Charged, hydroxyl-bearing and hydrophobic side chains lie close together at this site, so a binder must cover nonpolar surface without depriving the neighbouring polar groups of partners. The site spans helices, strands and loops of a helix-turn-helix transcriptional regulator from Nocardiaceae, possibly a single domain of it, and the binder was an antibody Fv. All structures and outcomes were computed rather than measured, each effect coming from a comparison of predicted interfaces.

Target sequence: MATRTKKNRPPTRRKEVWMRVKDGGQIRRWRKQKHFSQRELAYLVRRTQSTIYLIETGKLTSITEDLGVAIAARLDVPWEDLFDAHEVEFMPAVAHAARSKSQPISA

Starting design: VH: EVQLQQSGPELVKPGASVKISCKTSGYVFTIYYIYWVKQSLGKSLEWIGGNDIDTDKITYKQFFKGKATLTVDKSSSTAYMELRSLTSEDSAVYYCARNNLDEPYVFAFWGQGTSVTVSS VL: DIVMTQSQKFMSTSVGDRVSVTCKSSQNIKDLVAWYQQKPGQSPKALIYSASYRFSGVPDHFTGSGSGTDFTLTISNVQSADLAEYFCQQYINESSTFGGGTKLEIK

Co-folded model of the target and the binder:
């Protein structure tokens, strides 16, 4: 959980957090080590078999933090070994166009 | 409140080029893919190509290589598709679309479409 | 290229009926199929992903099924608002392809 103070705030800055898959092949190896089918792992992380397939084959590399943490938890591997976490702040809509800047989150 | 706002209709002559914009809002532009889709009158949808904006990887359907050029301006959260050497076969509605993080290649959000008419 | 075939180009039905729109792929695509609804004069709207999962806000009278090469979108208790064209899409590879579409008419 990121640190934040909730008091009389100015217009809210929002944080978007996502994860980048380092190596889908490593995820496949750990899944097989756990004797999970792609369908079983997908069920355990509340996604689809196709999502696991696309992650393992390198076709899906940008995923939600929730999915990345859930996969790591089910495979019993620290999430930092499987994913790089990213965070960006942006201002929600104001009279002018909103802008954002992506930056990695320290593990 | 994810929005993909496309540029207006285009009426152009054969041989010309057109550049369609897709201005996005309500989300972080760089962490999603932007896809482009063609729909000719009375015909199905055709995937043209996609841009993985975070990695700058661009993929085109083979038929559209040389016809379409996909670019982005990250500072304005806007994607572009340029169509060149236009013919009457290029007359269509063109859409931009965005995926969801965990479902790549699925077109979860769509722009309103940009009509391109090539008058001969 | 993977060819997606929707053999029925037009279907006519009545309010309250059950109708099935079929889609066949030229090769095994697992469950990597999406379905879209396009009402006259509108952009396509995503209905189903991963063969059987509804997008948020999609009514539960839309049901997707199938795997491998044969896929079905079933519309139970058809309503007048379901007047639209329906497209299947394979997305096992980056080079995504769509079926030819099925226009549903409500009489």
């Amino acid at each position: 959980m990121a640190t934040r103070t909730k008091k009389n705030r100015p217009p809210t800055r929002r944080k978007e957090v996502w994860m980048r898959v380092k190596d889908g092949g490593q995820i496949r190896r750990w899944r097989k080590q756990k004797h999970f089918s792609q369908r079983e792992l997908a069920y355990l992380v509340r996604r689809t078999q196709s999502t696991i397939y696309l992650i393992e084959t390198g076709k899906l590399t940008s995923i939600t933090e929730d999915l990345g943490v859930a996969i790591a938890a089910r495979l019993d591997v620290p999430w930092e070994d499987l994913f790089d976490a990213h965070e960006v702040e942006f201002m929600p809509a104001v009279a002018h166009a909103a802008r954002s800047k992506s930056q990695p989150i320290s593990a | 409140e994810v929005q993909l706002q496309q540029s207006g209709p285009e009426l152009v002559k054969p041989g010309a080029s057109v550049k369609i914009s897709c201005k996005t809002s309500g989300y972080v532009f760089t962490i999603y893919y932007i896809y482009w889709v063609k729909q000719s009158l009375g015909k199905s949808l055709e995937w043209i190509g996609g841009n993985d904006i975070d990695t700058d990887k661009i993929t085109y359907k083979q038929f559209f290589k040389g016809k379409a050029t996909l670019t982005v301006d990250k500072s304005s959260s806007t994607a572009y598709m340029e169509l060149r050497s236009l013919t009457s076969e290029d007359s269509a509605v063109y859409y931009c679309a965005r995926n969801n993080l965990d479902e790549p290649y699925v077109f979860a959000f769509w722009g309103q479409g940009t009509s391109v008419t090539v008058s001969s | 290229d993977i060819v997606m075939t929707q053999s029925q180009k037009f279907m006519s039905t009545s309010v309250g009926d059950r109708v099935s729109v079929t889609c066949k792929s030229s090769q095994n695509i697992k469950d990597l199929v999406a379905w879209y609804q396009q009402k006259p004069g509108q952009s396509p709207k995503a209905l189903i992903y991963s063969a059987s999962y509804r997008f948020s806000g999609v009514p539960d009278h839309f049901t997707g099924s199938g795997s491998g090469t044969d896929f079905t979108l079933t519309i139970s208790n058809v309503q007048s608002a379901d007047l639209a064209e329906y497209f299947c899409q394979q997305y096992i590879n980056e080079s995504s392809t769509f079926g030819g579409g099925t226009k549903l008419e409500i009489k």

Binder residues carry the prefix H: (heavy chain) or L: (light chain), target residues carry none, and numbering is sequential along each chain. Each trial was built on, and compared with, the best design so far, termed the template. Initially, CDR-H1 and CDR-H2 met the strands bearing Glu16, Trp18, Arg20, Val88 and Phe90. CDR-H3 lay along the Lys59–Thr64 loop and reached Arg47, while the light chain covered Thr48 and the helix bearing Ser50, Tyr53 and Leu54.

In the first trial, H:p.Asp54Gly + H:p.Thr55Val left predicted binding essentially unchanged, and the template was kept. In CDR-H2, glycine gave up the aspartate's salt bridge and packing with Arg20, whereas valine rested against this arginine, which threonine had only grazed. The pose also shifted. Nonpolar contact may have offset the lost charge pair.

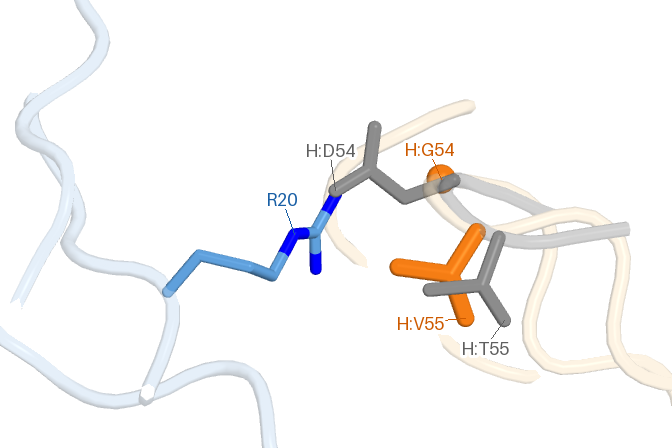
H:p.Asp54Gly + H:p.Thr55Val beside Arg20, with the old binder laid onto the new pose, old side chains in gray, new ones in orange and target residues in blue. Dashes in these pictures mark polar contacts in a single prediction; the text counts only contacts that most of the models share.

H:p.Asp102Glu + L:p.Lys30Gln produced a large predicted gain and became the template. In CDR-H3, glutamate preserved the aspartate's salt bridge to Arg47, hydrogen bonds to the side chain and backbone of Thr64, and packing against Thr64 and Leu67. It exchanged a backbone hydrogen bond to Thr51 for one with the Ser62 backbone and added contact with Ile63. In CDR-L1, glutamine stayed against Tyr53 and formed a hydrogen bond to Ser50. As the pose shifted, H:Leu101 reached Trp18 and L:Ser50 lost its bonds to Thr48 and Ser50. The extra methylene of glutamate plausibly let CDR-H3 settle along the target loop, although neither change was tested alone.

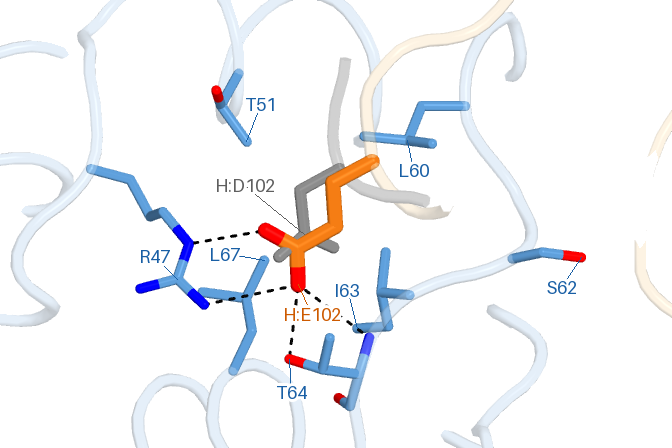
H:p.Asp102Glu with Arg47, Thr51, Ser62, Ile63, Thr64 and Leu67.

H:p.Ile31Lys gave a better predicted binder and was carried forward. Isoleucine at this CDR-H1 position had lain against Trp18; lysine retained that contact and added a salt bridge to Glu16. Lysine probably suited this strand because its methylenes can cover an aromatic ring while its amine reaches a nearby carboxylate.

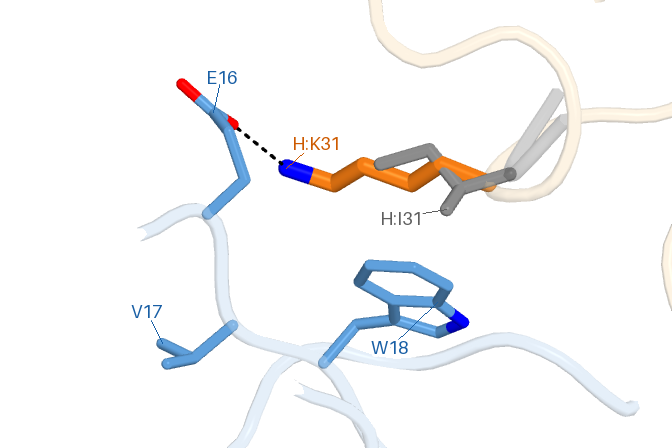
H:p.Ile31Lys with Glu16, Val17 and Trp18.

With H:p.Leu101Met + H:p.Glu102Tyr came a large predicted loss, and the pair was discarded. Methionine kept the leucine's contacts with Ser62 and Ile63, but not those with Trp18 and Thr64. Tyrosine still hydrogen-bonded to Arg47 and Thr64, but lacked the salt bridge and the bonds to the Ser62 and Thr64 backbone. A neutral hydroxyl seemed an inadequate substitute for a carboxylate, though the reduced packing at H:101 may have contributed.

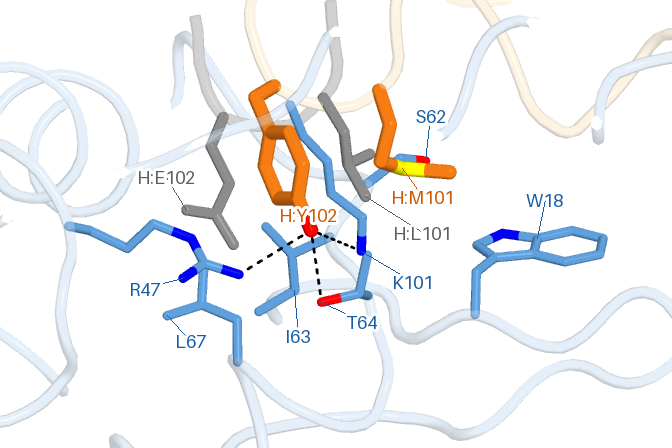
H:p.Leu101Met + H:p.Glu102Tyr with Trp18, Arg47, Ser62, Ile63, Thr64 and Leu67.

The variant H:p.Tyr33Glu + H:p.Tyr105Leu was a better predicted binder and replaced the template. H:Tyr33 in CDR-H1 had hydrogen-bonded to Thr61, and H:Tyr105 in CDR-H3 had by then only brushed Lys59. Neither replacement made a persistent contact with the target, so the contacts did not explain the improvement.

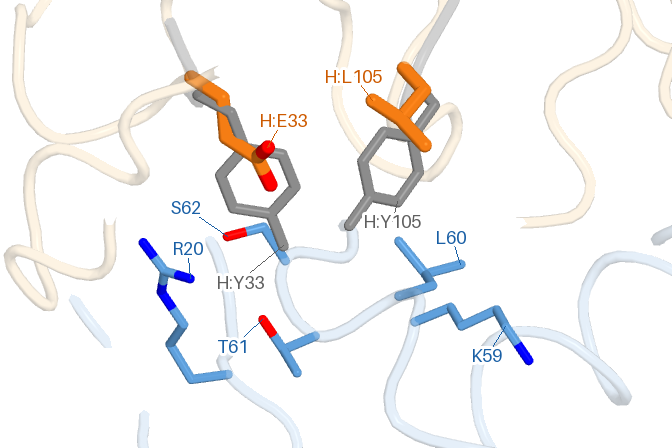
H:p.Tyr33Glu + H:p.Tyr105Leu with Arg20, Lys59, Leu60, Thr61 and Ser62.

L:p.Gln30Asn + L:p.Asp31Ser resulted in a predicted loss and was not retained. Glutamine had rested against Ser50 and Tyr53, and aspartate had hydrogen-bonded to Ser50; their replacements made only marginal contact. Both new side chains were shorter, suggesting that CDR-L1 now fell short of the helix.

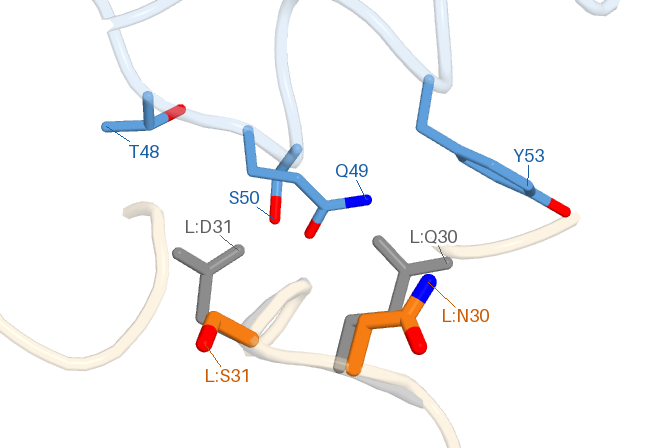
L:p.Gln30Asn + L:p.Asp31Ser with Thr48, Gln49, Ser50 and Tyr53.

H:p.Glu102Trp made a much poorer predicted binder, leaving the template in place. The variant could not be positioned reliably on the target, so its contacts were unknown. A bulky, neutral indole could presumably neither fit the glutamate's space nor reproduce its bonds to Arg47 and Thr64.

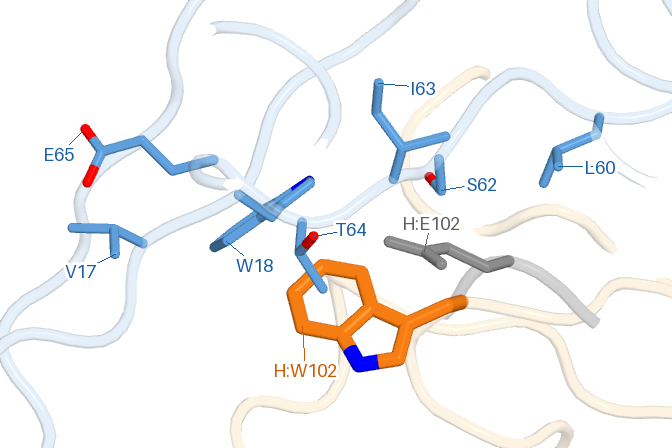
H:p.Glu102Trp laid onto the earlier design's pose, with Trp18, Leu60, Ser62, Ile63 and Thr64.

For H:p.Asp52Asn + H:p.Glu102Leu the outcome was a predicted loss, and the template stood. In CDR-H2, asparagine forfeited a salt bridge to Arg20 and merely skimmed Thr61. Leucine touched Ile63 and Thr64 but made none of the glutamate's polar bonds, and H:Leu101 lost contact with Trp18. With two arginine pairings removed together, the cost could not be apportioned, but it was consistent with a preference for a carboxylate at H:102.

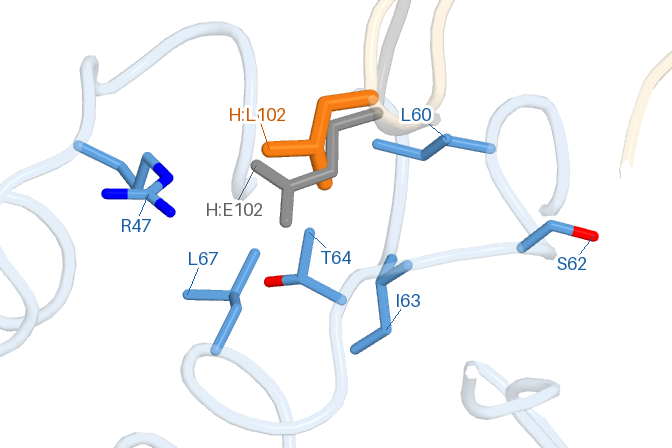
H:p.Glu102Leu with Arg47, Ser62, Ile63, Thr64 and Leu67.

H:p.Leu101Ala + L:p.Leu32Trp led to a large predicted loss and was set aside. H:Leu101 had spanned Trp18, Ser62, Ile63 and Thr64, while L:Leu32 in CDR-L1 had lain against Ser50 and Leu54. No dependable binding mode emerged. Alanine may have left a cavity, tryptophan may have crowded the helix, or both.

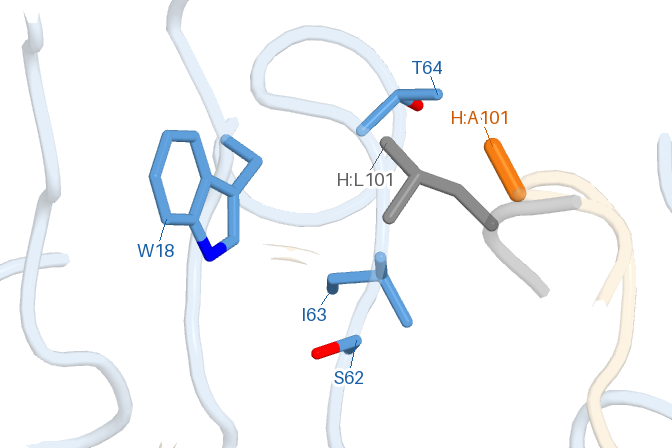
H:p.Leu101Ala laid onto the earlier design's pose, with Trp18, Ser62, Ile63 and Thr64.

The combination H:p.Asp54Ser + H:p.Leu101Gly was a far poorer predicted binder and was dropped. It removed a salt bridge to Arg20 along with the leucine side chain, and its placement was uncertain. Since H:Asp54 had been replaced without net cost in the first trial, albeit in another context, glycine was the likelier cause: it offers no side chain for packing and makes a loop more flexible.

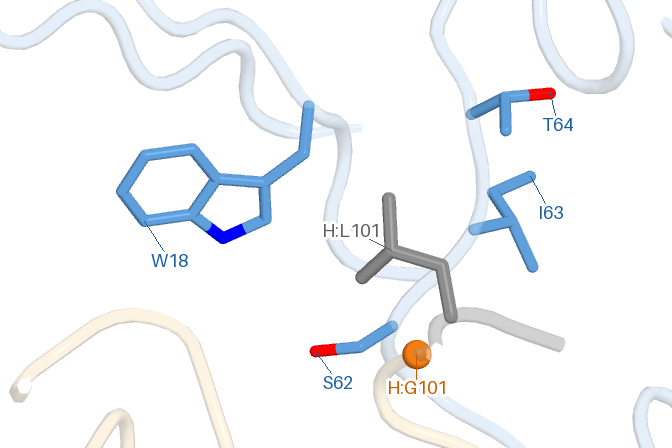
H:p.Leu101Gly laid onto the earlier design's pose, with Trp18, Ser62, Ile63 and Thr64.

H:p.Tyr27Asn brought a large predicted loss and was not adopted. This CDR-H1 tyrosine had made only glancing contact with Phe90, yet without it the complex could not be modelled with confidence. The contacts did not account for so large an effect; the ring may instead have supported the loop that presented H:Val28 and H:Lys31.

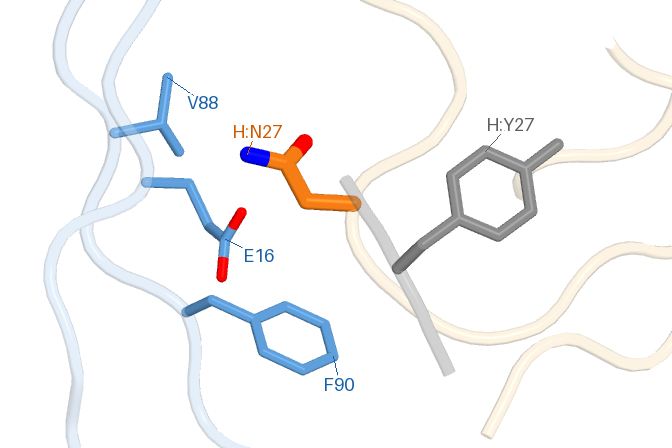
H:p.Tyr27Asn laid onto the earlier design's pose, with Glu16, Val88 and Phe90.

Tested alone, L:p.Gln30Asn yielded a poorer predicted binder, and glutamine was kept. Packing against Ser50 and Tyr53 dwindled to a faint contact with Ser50. Because the amide was preserved, the result pointed to side-chain length, and it showed that this change was unfavorable even without the accompanying change at L:31.

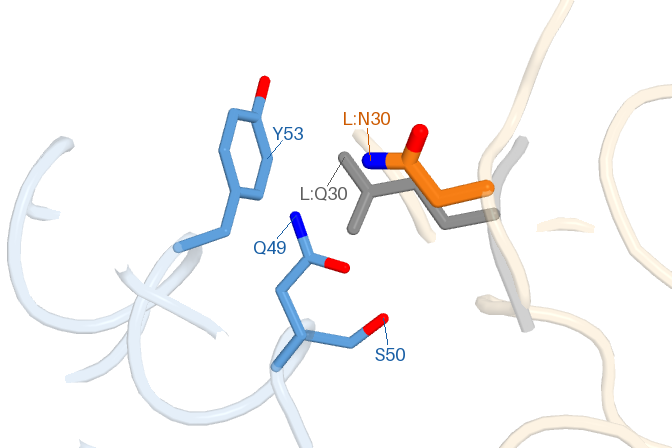
L:p.Gln30Asn with Gln49, Ser50 and Tyr53.

A predicted gain followed L:p.Ser50Ala + L:p.Ser95Pro, which became the template. L:Ser50 in CDR-L2 had been only loosely near Thr48 and Ser50, and neither alanine nor either residue at L:95 engaged the target steadily. In CDR-L3, however, the L:Ile92 backbone and L:Asn93 regained the hydrogen bonds to Lys59 seen in the starting design. Proline may have stiffened this loop in a suitable conformation, although its effect was not separated from that of alanine.

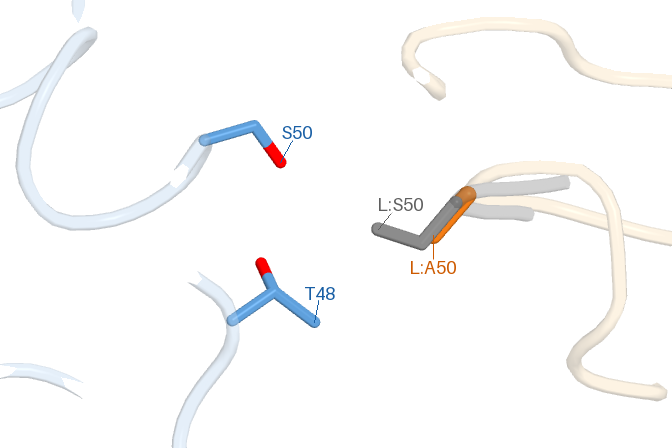
L:p.Ser50Ala with the target's Thr48 and Ser50.

H:p.Tyr27Arg + L:p.Asn93His caused a large predicted loss, and the template was retained. The pair replaced the ring near Phe90 and the amide bonded to Lys59, and no trustworthy arrangement of the complex was obtained. The result agreed with a structural role for H:Tyr27, but disruption of the Lys59 bond could also have mattered.

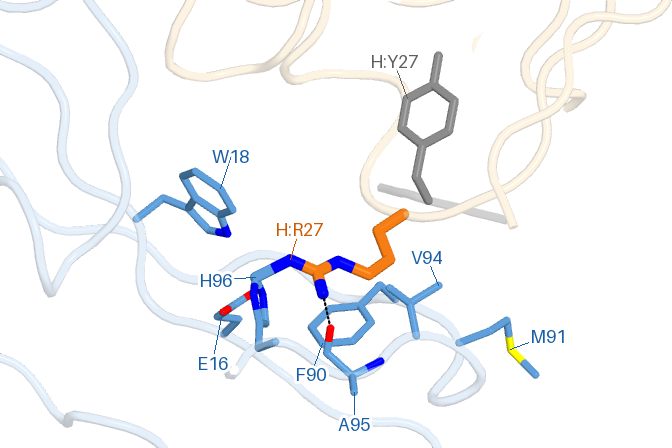
H:p.Tyr27Arg with Glu16, Trp18, Phe90 and Met91.

L:p.Asp31Arg + L:p.Tyr53Phe gave a much poorer predicted binder and was not carried forward. L:Asp31 had hydrogen-bonded to Ser50, and L:Tyr53 in CDR-L2 had rested against Thr48; the variant's position on the target remained unresolved. Replacing a short hydrogen-bond acceptor with a long cation seemed more disruptive than deleting a hydroxyl from a ring, but neither change was isolated.

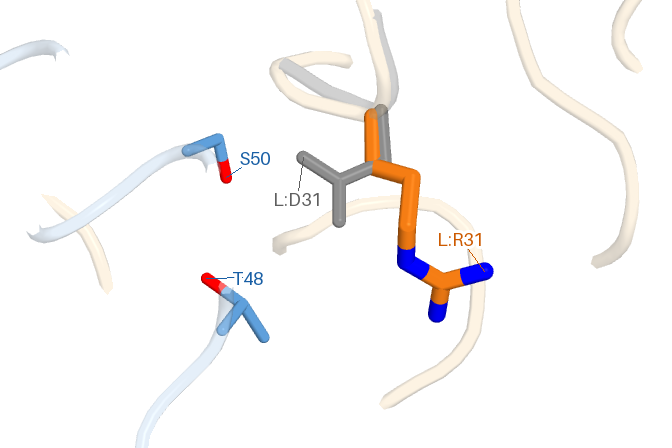
L:p.Asp31Arg laid onto the earlier design's pose, with Thr48 and Ser50.

The best design overall was the template from the thirteenth trial, carrying H:p.Ile31Lys + H:p.Tyr33Glu + H:p.Asp102Glu + H:p.Tyr105Leu + L:p.Lys30Gln + L:p.Ser50Ala + L:p.Ser95Pro. It was a far better predicted binder than the starting design, and its interface was modelled with confidence.

Final design: VH: EVQLQQSGPELVKPGASVKISCKTSGYVFTKYEIYWVKQSLGKSLEWIGGNDIDTDKITYKQFFKGKATLTVDKSSSTAYMELRSLTSEDSAVYYCARNNLEEPLVFAFWGQGTSVTVSS VL: DIVMTQSQKFMSTSVGDRVSVTCKSSQNIQDLVAWYQQKPGQSPKALIYAASYRFSGVPDHFTGSGSGTDFTLTISNVQSADLAEYFCQQYINEPSTFGGGTKLEIK

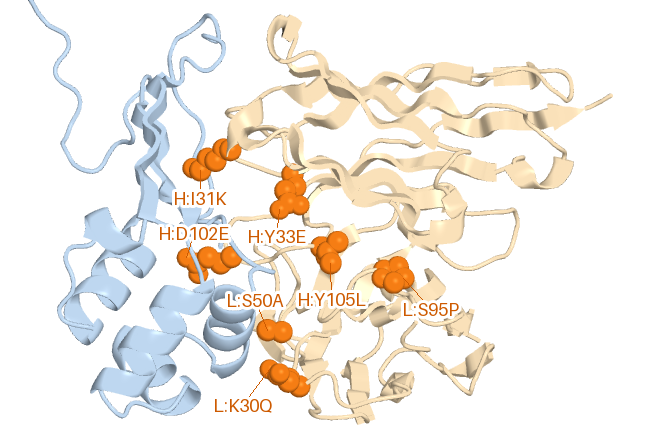
The whole final complex, with the target in pale blue, the binder in pale orange and side chains that differ from the start as orange spheres.

Taken together, the predictions favored an interface centred on CDR-H3, with glutamate at H:102 bonding to Arg47 and Thr64, leucine at H:101 spanning Trp18 and Ser62–Thr64, and H:Pro104 against Leu54 and Leu60. Along the strands, they favored lysine at H:31 for Glu16 and Trp18, and tyrosine at H:27. H:Val28 covered Val88 and Phe90, and aspartates at H:52 and H:54 paired with Arg20, although H:54 appeared replaceable alongside valine at H:55. In the light chain, the preferred arrangement placed the reach of glutamine at L:30 against Tyr53, an acceptor at L:31 beside Ser50, leucine at L:32 against Leu54, and hydrogen bonds from L:92 and L:93 to Lys59. The predictions argued against neutral bulk at H:102, a shorter amide at L:30 and replacement of H:Tyr27 and, on the weaker evidence of paired changes, against truncation at H:101, tryptophan at L:32 and a cation at L:31.